A leucine on one strand of the target lies beneath the binder's sheet, with its backbone paired to the binder's edge strand. The target is a BFN domain-containing protein from the TACK group, and the design is a 93-residue minibinder.

Target sequence: MEEFVRTEVFDVALFRTPSGVTPAVLLIDSEERVLPIFIDNQQALSIKMGVEGGGEIPLTHDLMMNVFKDLDVKVSKATIYDVVEDRYCAKVSLDVKGVVRDVECRSSDAIALAVRAQAPIYVAKEIMSEGAVKKSSLFESKEEET

Starting binder: QEEFDLEELRAAVEAVLEESEDDDEDDDDYYMAYFDMRTKSGNEYILQVIVGSDGFYAGTHHPESPDVYRFNDFVSFKSPEELLAFPEALAAQ

The predicted pose of the binder on its target:
Amino acid sequence: MEEFVRTEVFDVALFRTPSGVTPAVLLIDSEERVLPIFIDNQQALSIKMGVEGGGEIPLTHDLMMNVFKDLDVKVSKATIYDVVEDRYCAKVSLDVKGVVRDVECRSSDAIALAVRAQAPIYVAKEIMSEGAVKKSSLFESKEEET
Amino acid sequence: QEEFDLEELRAAVEAVLEESEDDDEDDDDYYMAYFDMRTKSGNEYILQVIVGSDGFYAGTHHPESPDVYRFNDFVSFKSPEELLAFPEALAAQ
Repeated sequence: MEEFVRTEVFDVALFRTPSGVTPAVLLIDSEERVLPIFIDNQQALSIKMGVEGGGEIPLTHDLMMNVFKDLDVKVSKATIYDVVEDRYCAKVSLDVKGVVRDVECRSSDAIALAVRAQAPIYVAKEIMSEGAVKKSSLFESKEEET
Repeated sequence: QEEFDLEELRAAVEAVLEESEDDDEDDDDYYMAYFDMRTKSGNEYILQVIVGSDGFYAGTHHPESPDVYRFNDFVSFKSPEELLAFPEALAAQ
């Protein structure tokens, strides 16, 4: 059985790279390690809107949450458990009247649902250890010499 | 991404509006672009523009570090004309 680290969405950010500007969702754990998960612009929009409590525009993930609510289905957690060819494998766990069912999906979709449900996001320990960086290495570099 | 060019943005918005007349499950109706912006006071930010079948949006993203920008809330617009006027107002500041 794999070990997991509990994370939450710290923010959605844009990274300036040699190939251009690329959005990422930033997952943070209790040790202040940040895992950037690079996603497309529409996925970034959805996650950001889910974190901030729903903007004016209902997105697909908002529709899914409304359907879940009407059917008495609860999103209990999201899990990011593997990496295959630079793609994260994820699942969302649904509590259907006391019975938990896992549904395979993209990490961005699992995260988008989890933030709307205020549910925990688990990341496999190996993924965090290989991919995460300290929060300070992302944000404090601009204060050093000025 | 590239520096802001209003005519390029206008052309992209018009192209999306023509394509959004089609109802196609496999199509991505969204136009999304990032533009490097600078205020008259010299502050840098990134303007994001989103055009989709359900609306017109713009957002500003401000630097947290040289390579990382915080993703901001979006402002929605009723029309492409209002969207296109938004970057001009920001650039005039």

That leucine is target Leu14, and the site extends to a target helix bearing Asn41 and Leu45. Every structure and change in binding here is computed rather than measured. Each step makes several replacements in the template, the best binder so far.

## Step 1: positions 46, 57, 64 and 67

Versus the template, p.Ile46Trp + p.Tyr57Arg + p.Glu64Tyr + p.Asp67Lys is predicted to bind worse. Binder Ile46 originally rests on target Leu14 and Val21, and binder Glu64 on target Phe139. The variant has no reliable pose, so no single cause can be identified.

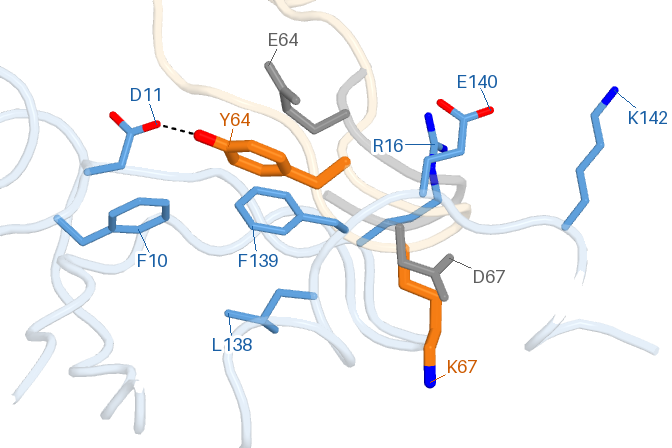
Close-up of p.Glu64Tyr + p.Asp67Lys near target Arg16 and Phe139, with old side chains gray, new ones orange and target residues blue. In every panel, a dashed line is a polar contact in that particular model; a bond that most other predictions lack is treated as absent in the text.

## Step 2: positions 1, 68 and 74

With p.Gln1Ser + p.Val68Ile + p.Phe74Tyr, predicted affinity rises sharply. Binder Val68 packs against target Phe15, whereas isoleucine also reaches Leu138 and Phe139, plausibly filling this hydrophobic patch better. Binder Tyr74 adds target Met49 to its Leu45 contact, while binder Ser1 lets go of target Val21. The trio shares the credit and enters the template.

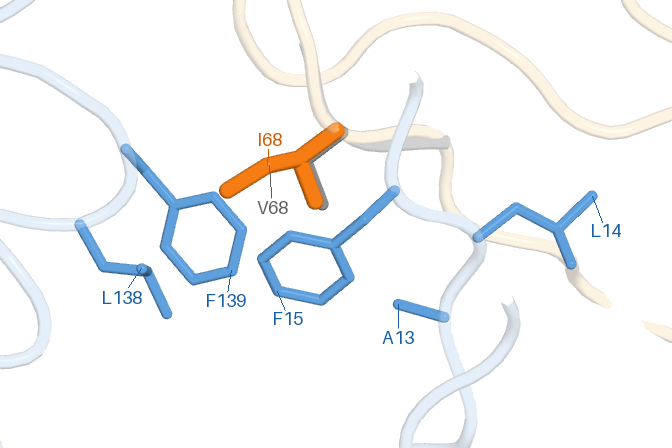
Close-up of p.Val68Ile with target Phe15, Leu138 and Phe139.

## Step 3: positions 64, 69, 70 and 71

Modelling places p.Glu64Lys + p.Tyr69Trp + p.Arg70Ile + p.Phe71Tyr far below the template. No dependable pose emerges. In the template, binder Tyr69 hydrogen-bonds to target Arg16, and binder Arg70 forms a salt bridge with target Asp11. Isoleucine cannot supply that charge, which may contribute.

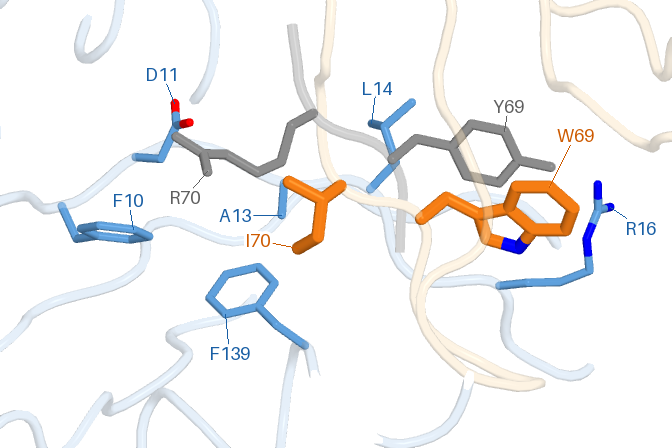
Close-up of p.Arg70Ile + p.Tyr69Trp with target Asp11, Leu14 and Arg16.

## Step 4: positions 32, 38 and 52

In the prediction, p.Met32Phe + p.Arg38Lys + p.Gly52Glu appears to compromise binding severely. Of the original residues, only Met32 steadily touches the target, at Asn41, Gln42 and Leu45. The variant's placement is uncertain, and contacts cannot explain the loss. A strand glycine may matter to the fold without touching the target.

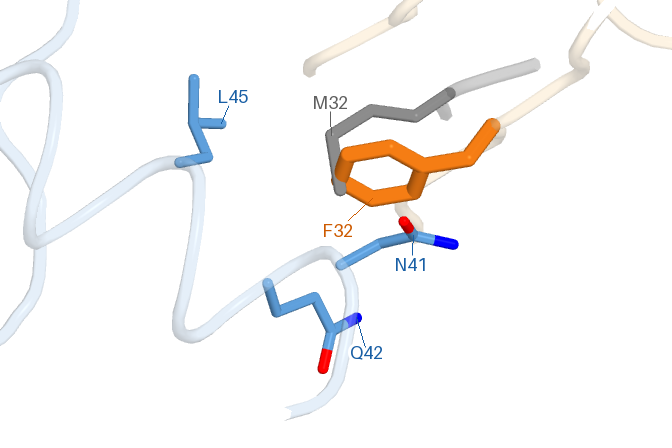
Close-up of p.Met32Phe with target Asn41, Gln42 and Leu45.

## Step 5: positions 34, 66 and 74

Against the target, p.Tyr34Met + p.Pro66Gln + p.Tyr74Asp makes for a much weaker predicted binder, with no trustworthy pose. It removes aromatic rings that lie against target Leu14 and Asn41, and against Leu45 and Met49. Aspartate seems a poor partner for that nonpolar second pair.

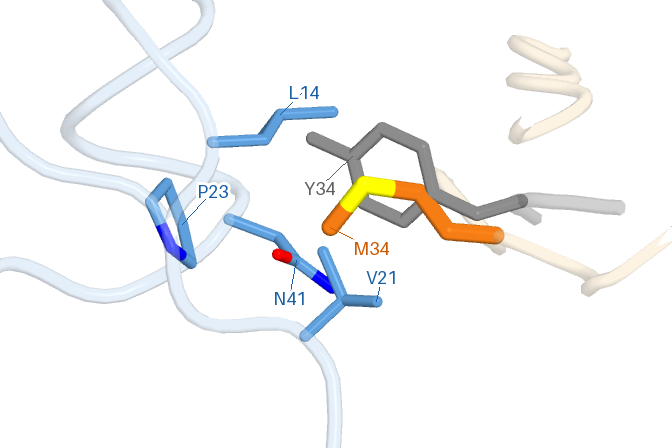
Close-up of p.Tyr34Met with target Leu14, Val21 and Asn41.

## Step 6: positions 32, 67 and 68

Versus the template, p.Met32Tyr + p.Asp67Met + p.Ile68Trp is expected to bind far worse. Tryptophan may be too large for the space binder Ile68 fills among target Phe15, Leu138 and Phe139, though without a settled pose this remains a guess.

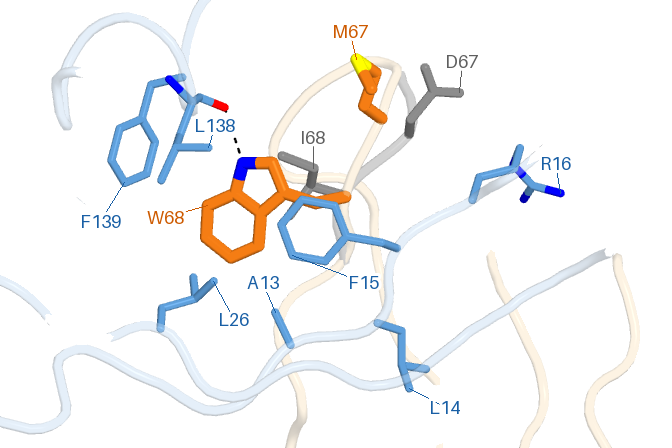
Close-up of p.Ile68Trp + p.Asp67Met with target Phe15, Arg16, Leu138 and Phe139.

## Step 7: positions 30, 64 and 71

With p.Tyr30Val + p.Glu64Val + p.Phe71His, computed affinity falls. Binder Tyr30 packs against target Ile57 and Leu59 and makes a backbone hydrogen bond to Gln42, which valine merely grazes. Binder Val64 and His71 retain target Phe139 and Lys48, respectively. Binder Arg70 also loses packing against target Asp11, so the cost may be spread out.

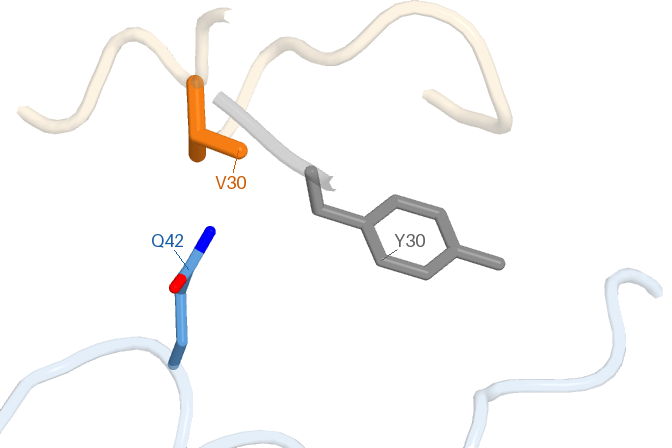
Close-up of p.Tyr30Val with target Gln42, the old binder laid onto the new pose.

## Step 8: positions 30, 32 and 61

Modelling places p.Tyr30Leu + p.Met32Phe + p.His61Trp above the template. Binder His61 contacts target Leu14, while the broader tryptophan also covers Val12 and Ala13, a plausible source of the gain. Binder Phe32 keeps the methionine's partners, so it need not be the culprit in step 4. Binder Leu30 gives up the tyrosine's loop packing, which is evidently dispensable here. All three carry forward.

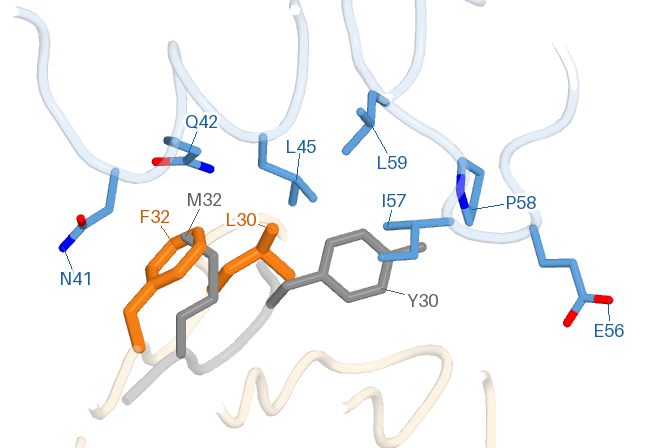
Close-up of p.Met32Phe + p.Tyr30Leu with target Asn41, Gln42, Leu45 and Ile57.

## Step 9: positions 32, 61 and 62

In the prediction, p.Phe32Tyr + p.Trp61Arg + p.His62Ser appears to weaken binding greatly. The variant cannot be placed with confidence. Arginine brings a charge where tryptophan covers nonpolar target Val12, Ala13 and Leu14, a likely mismatch, although the added hydroxyl at binder position 32 may also hurt.

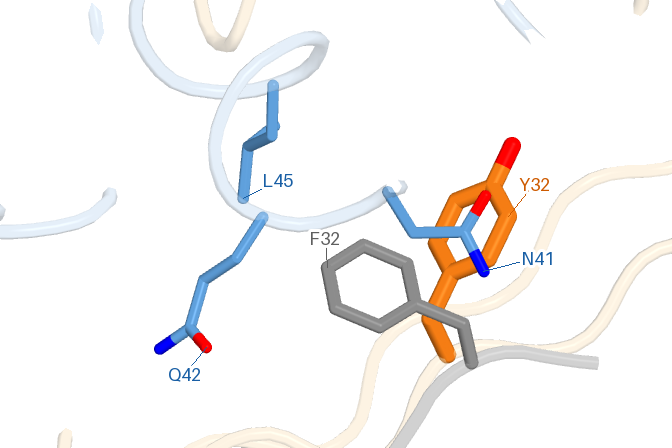
Close-up of p.Phe32Tyr with target Asn41, Gln42 and Leu45, the variant laid onto the earlier design's pose.

## Step 10: positions 34, 57 and 61

Against the target, p.Tyr34His + p.Tyr57Ala + p.Trp61Phe makes for a worse predicted binder. Binder His34 reaches target Val21 but loses Leu14 and the hydrogen bond to Asn41. Binder Ala57 leaves target Ile57, and binder Phe61 keeps only target Leu14. Shrinking three rings' worth of packing at once may simply uncover too much surface.

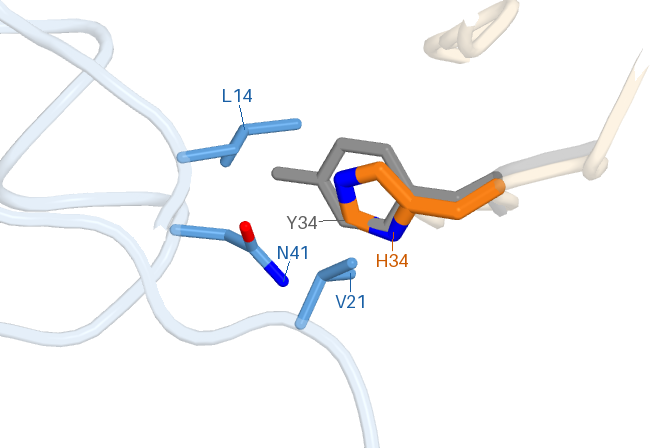
Close-up of p.Tyr34His with target Leu14, Val21 and Asn41.

## Step 11: positions 36, 57, 70 and 73

Versus the template, p.Asp36Asn + p.Tyr57Leu + p.Arg70Gln + p.Asp73Tyr is predicted to bind far worse. Both salt bridges vanish: binder Asn36 only brushes target Arg16, and binder Gln70 hydrogen-bonds to target Asp11 while losing Phe10. Binder Leu57 still meets target Ile57. Removing binder Asp73's like charge near target Glu52 apparently cannot compensate.

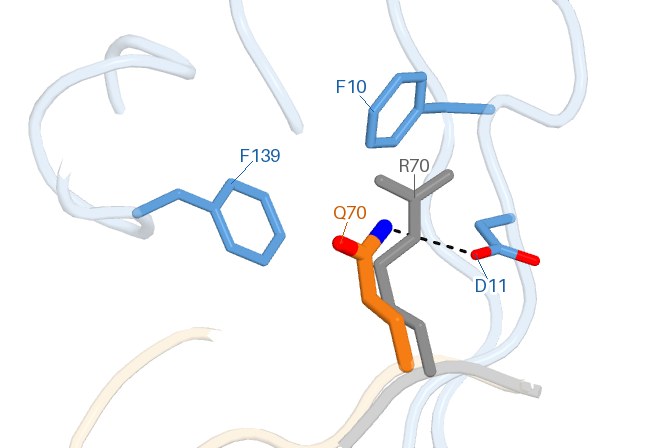
Close-up of p.Arg70Gln with target Phe10, Asp11 and Phe139.

## Step 12: positions 63, 64 and 69

With p.Pro63Ala + p.Glu64Arg + p.Tyr69Leu, modelled affinity drops steeply. Binder Leu69 preserves the backbone pairing with target Leu14 and packs against Arg16, but lacks tyrosine's hydrogen bond to that arginine. Binder Arg64 scarcely reaches target Phe139. Either loss could matter.

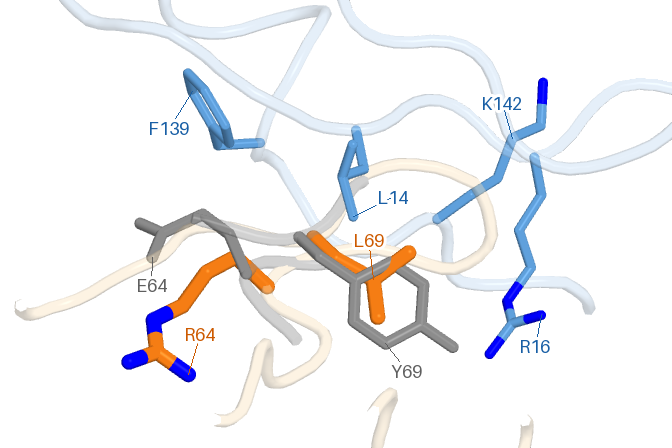
Close-up of p.Tyr69Leu + p.Glu64Arg with target Leu14, Arg16 and Phe139.

## Step 13: positions 32, 44 and 73

Modelling places p.Phe32Tyr + p.Glu44Gln + p.Asp73Glu below the template. Binder Tyr32 keeps target Asn41 and Gln42 but loses Leu45, suggesting that a hydroxyl suits this spot poorly. Binder Gln44 skims target Arg16 as the glutamate does, and binder Glu73 has no lasting contact.

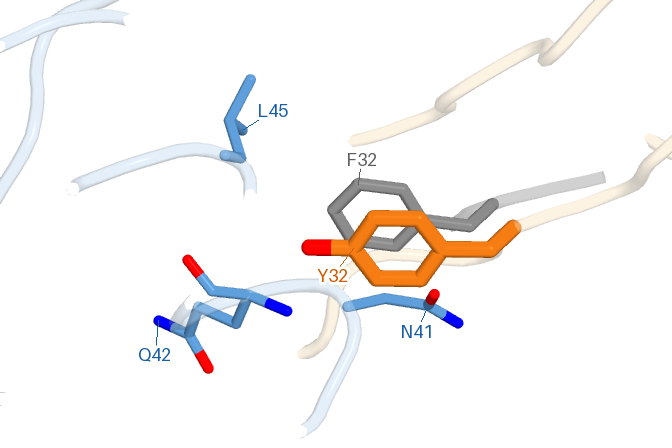
Close-up of p.Phe32Tyr with target Asn41, Gln42 and Leu45.

## Step 14: positions 29, 34, 64 and 69

In the prediction, p.Asp29Asn + p.Tyr34Ser + p.Glu64Arg + p.Tyr69Arg appears to compromise binding badly. The pose shifts, and binder Ser34 holds none of the tyrosine's contacts. Binder Arg69 keeps its backbone bond to target Leu14 but loses Arg16, perhaps through charge repulsion. The salt bridge from binder Asp36 to that arginine breaks too.

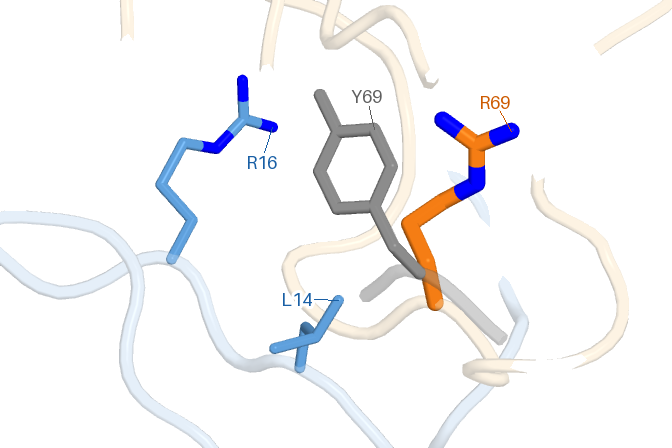
Close-up of p.Tyr69Arg with target Leu14 and Arg16.

## Step 15: positions 67, 69 and 76

Against the target, p.Asp67Glu + p.Tyr69Asn + p.Ser76Leu makes for a far poorer predicted binder. Binder positions 67 and 69 lose their backbone bonds to target Arg16 and Leu14, and binder Leu76 forfeits serine's hydrogen bond to target Glu56. Side chains apparently influence whether the strands pair, even though the backbone makes the bonds.

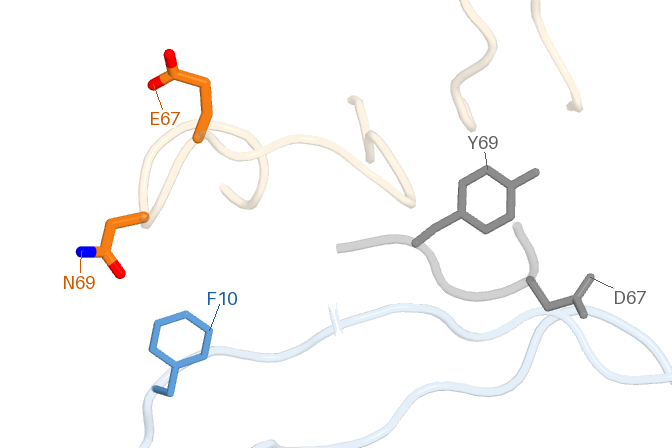
Close-up of p.Tyr69Asn + p.Asp67Glu with target Phe10, the old binder laid onto the new pose.

## Step 16: positions 46, 64, 66 and 70

Versus the template, p.Ile46Phe + p.Glu64Leu + p.Pro66Lys + p.Arg70Lys is expected to bind worse. Binder Phe46 extends from target Leu14 to Arg16 and Val21, so more contact is no guarantee. Binder Lys70 keeps the salt bridge to target Asp11 but loses Phe10 and Phe139, hinting that arginine's flat end group matters as well as its charge. Binder Lys66 also leaves target Glu140.

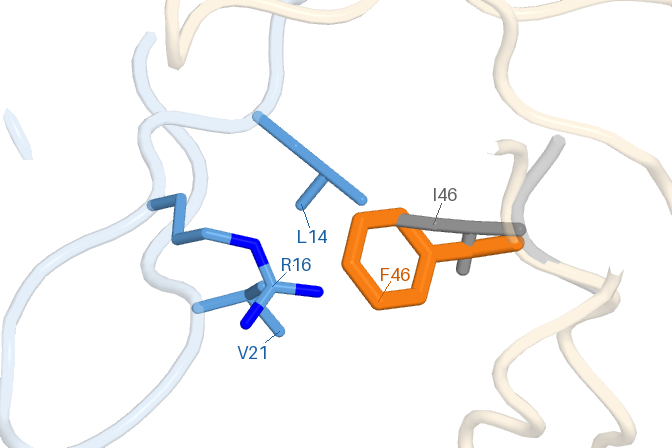
Close-up of p.Ile46Phe with target Leu14, Arg16 and Val21.

## Step 17: positions 17, 48, 59 and 67

With p.Leu17Lys + p.Gln48Met + p.Gly59Met + p.Asp67Gly, predicted affinity rises. Binder Met59 packs against target Leu45 where glycine offers no side chain, although binder Tyr74 loses that contact. Binder Met48 lightly touches target Leu14, binder Gly67 keeps the backbone bond to target Arg16, and binder Lys17 stays off the interface. Added nonpolar packing may explain the gain, and all four join the template.

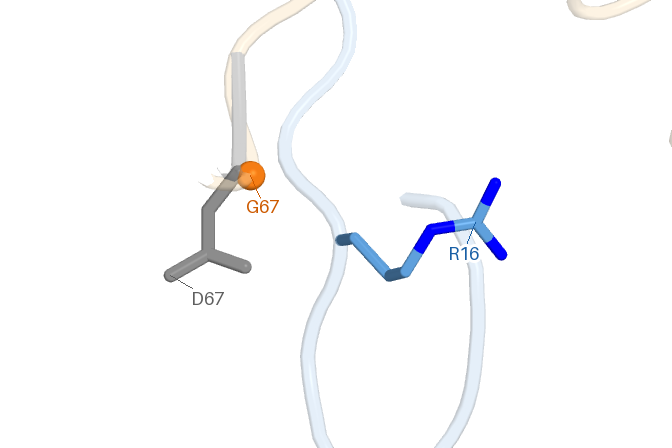
Close-up of p.Asp67Gly with target Arg16.

## Step 18: positions 61, 62 and 65

Modelling places p.Trp61Phe + p.His62Lys + p.Ser65Ala about level with the template, which is retained. Binder Phe61 keeps target Leu14 but releases Val12 and Ala13. Binder Ala65 trades a hydrogen bond to target Leu138's backbone for packing on Phe139, and binder Phe71 gains a backbone bond to target Val12. Gains and losses may cancel.

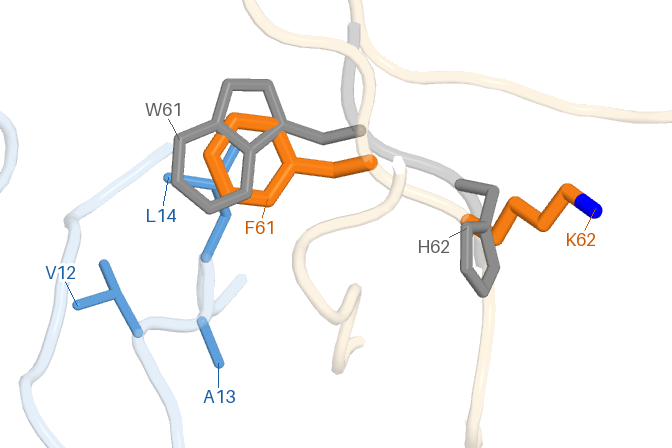
Close-up of p.Trp61Phe + p.His62Lys with target Val12, Ala13 and Leu14.

## Step 19: positions 3, 18 and 34

In the prediction, p.Glu3Pro + p.Glu18Ala + p.Tyr34Leu appears roughly neutral, and the template stays. The first two replacements make no steady contact. Binder Leu34 keeps target Val21 but loses Leu14 and Asn41, so the tyrosine's hydrogen bond seems dispensable in this setting.

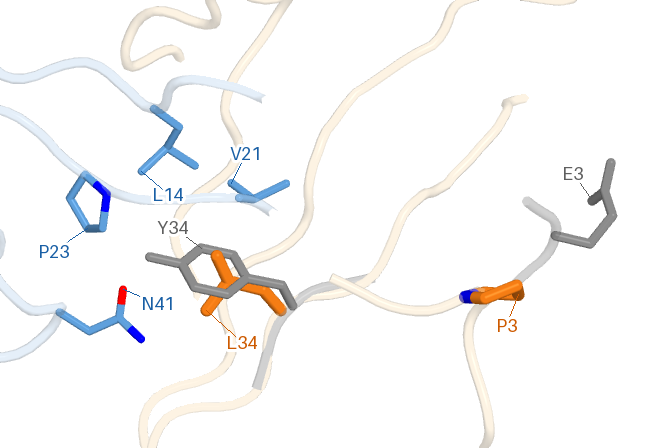
Close-up of p.Tyr34Leu + p.Glu3Pro with target Leu14, Val21 and Asn41.

## What the target wants

The best design comes from step 17 and combines the replacements of steps 2, 8 and 17. It is predicted to bind far better than the start, with a confidently modelled interface.

Final binder: SEEFDLEELRAAVEAVKEESEDDDEDDDDLYFAYFDMRTKSGNEYILMVIVGSDGFYAMTWHPESPGIYRFNDYVSFKSPEELLAFPEALAAQ

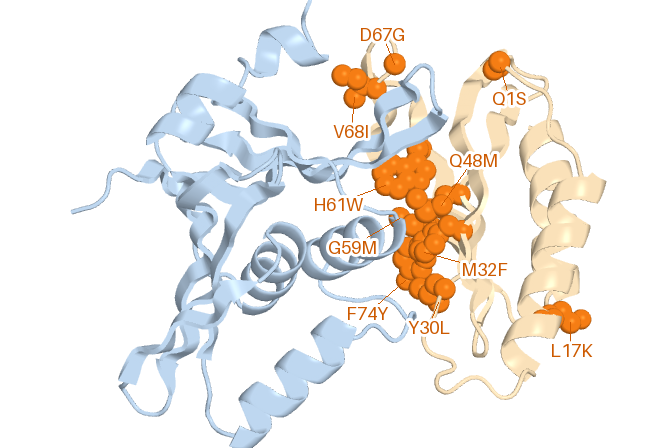
The final complex, with the target pale blue, the binder pale orange and side chains that differ from the start as orange spheres.

The predictions favor a binder edge strand paired with target Leu14 and Arg16 through binder positions 69 and 67, where glycine suffices at 67. Along it, they favor Ile68 against target Phe15, Leu138 and Phe139, Tyr69 hydrogen-bonded to target Arg16, and Arg70 bridging to target Asp11 while packing on Phe10 and Phe139. Binder Asp36 supplies the opposite charge for target Arg16.

Across the sheet, they favor nonpolar cover. Binder Ile46 and a large aromatic at 61, tryptophan or phenylalanine, cover target Leu14, while binder Phe32, Ile50 and Met59 meet target Leu45. Binder position 34 accepts tyrosine or leucine against target Val21.

Because replacements always come in groups, the warnings are inferences. Every variant that replaces binder Glu64, Tyr69, Arg70 or Phe71 fares worse in prediction, as does every one with tyrosine at 32 or an aromatic at 46. The predictions favor keeping both salt bridges, keeping new charges off the nonpolar patches, and adding packing without disturbing the paired strands.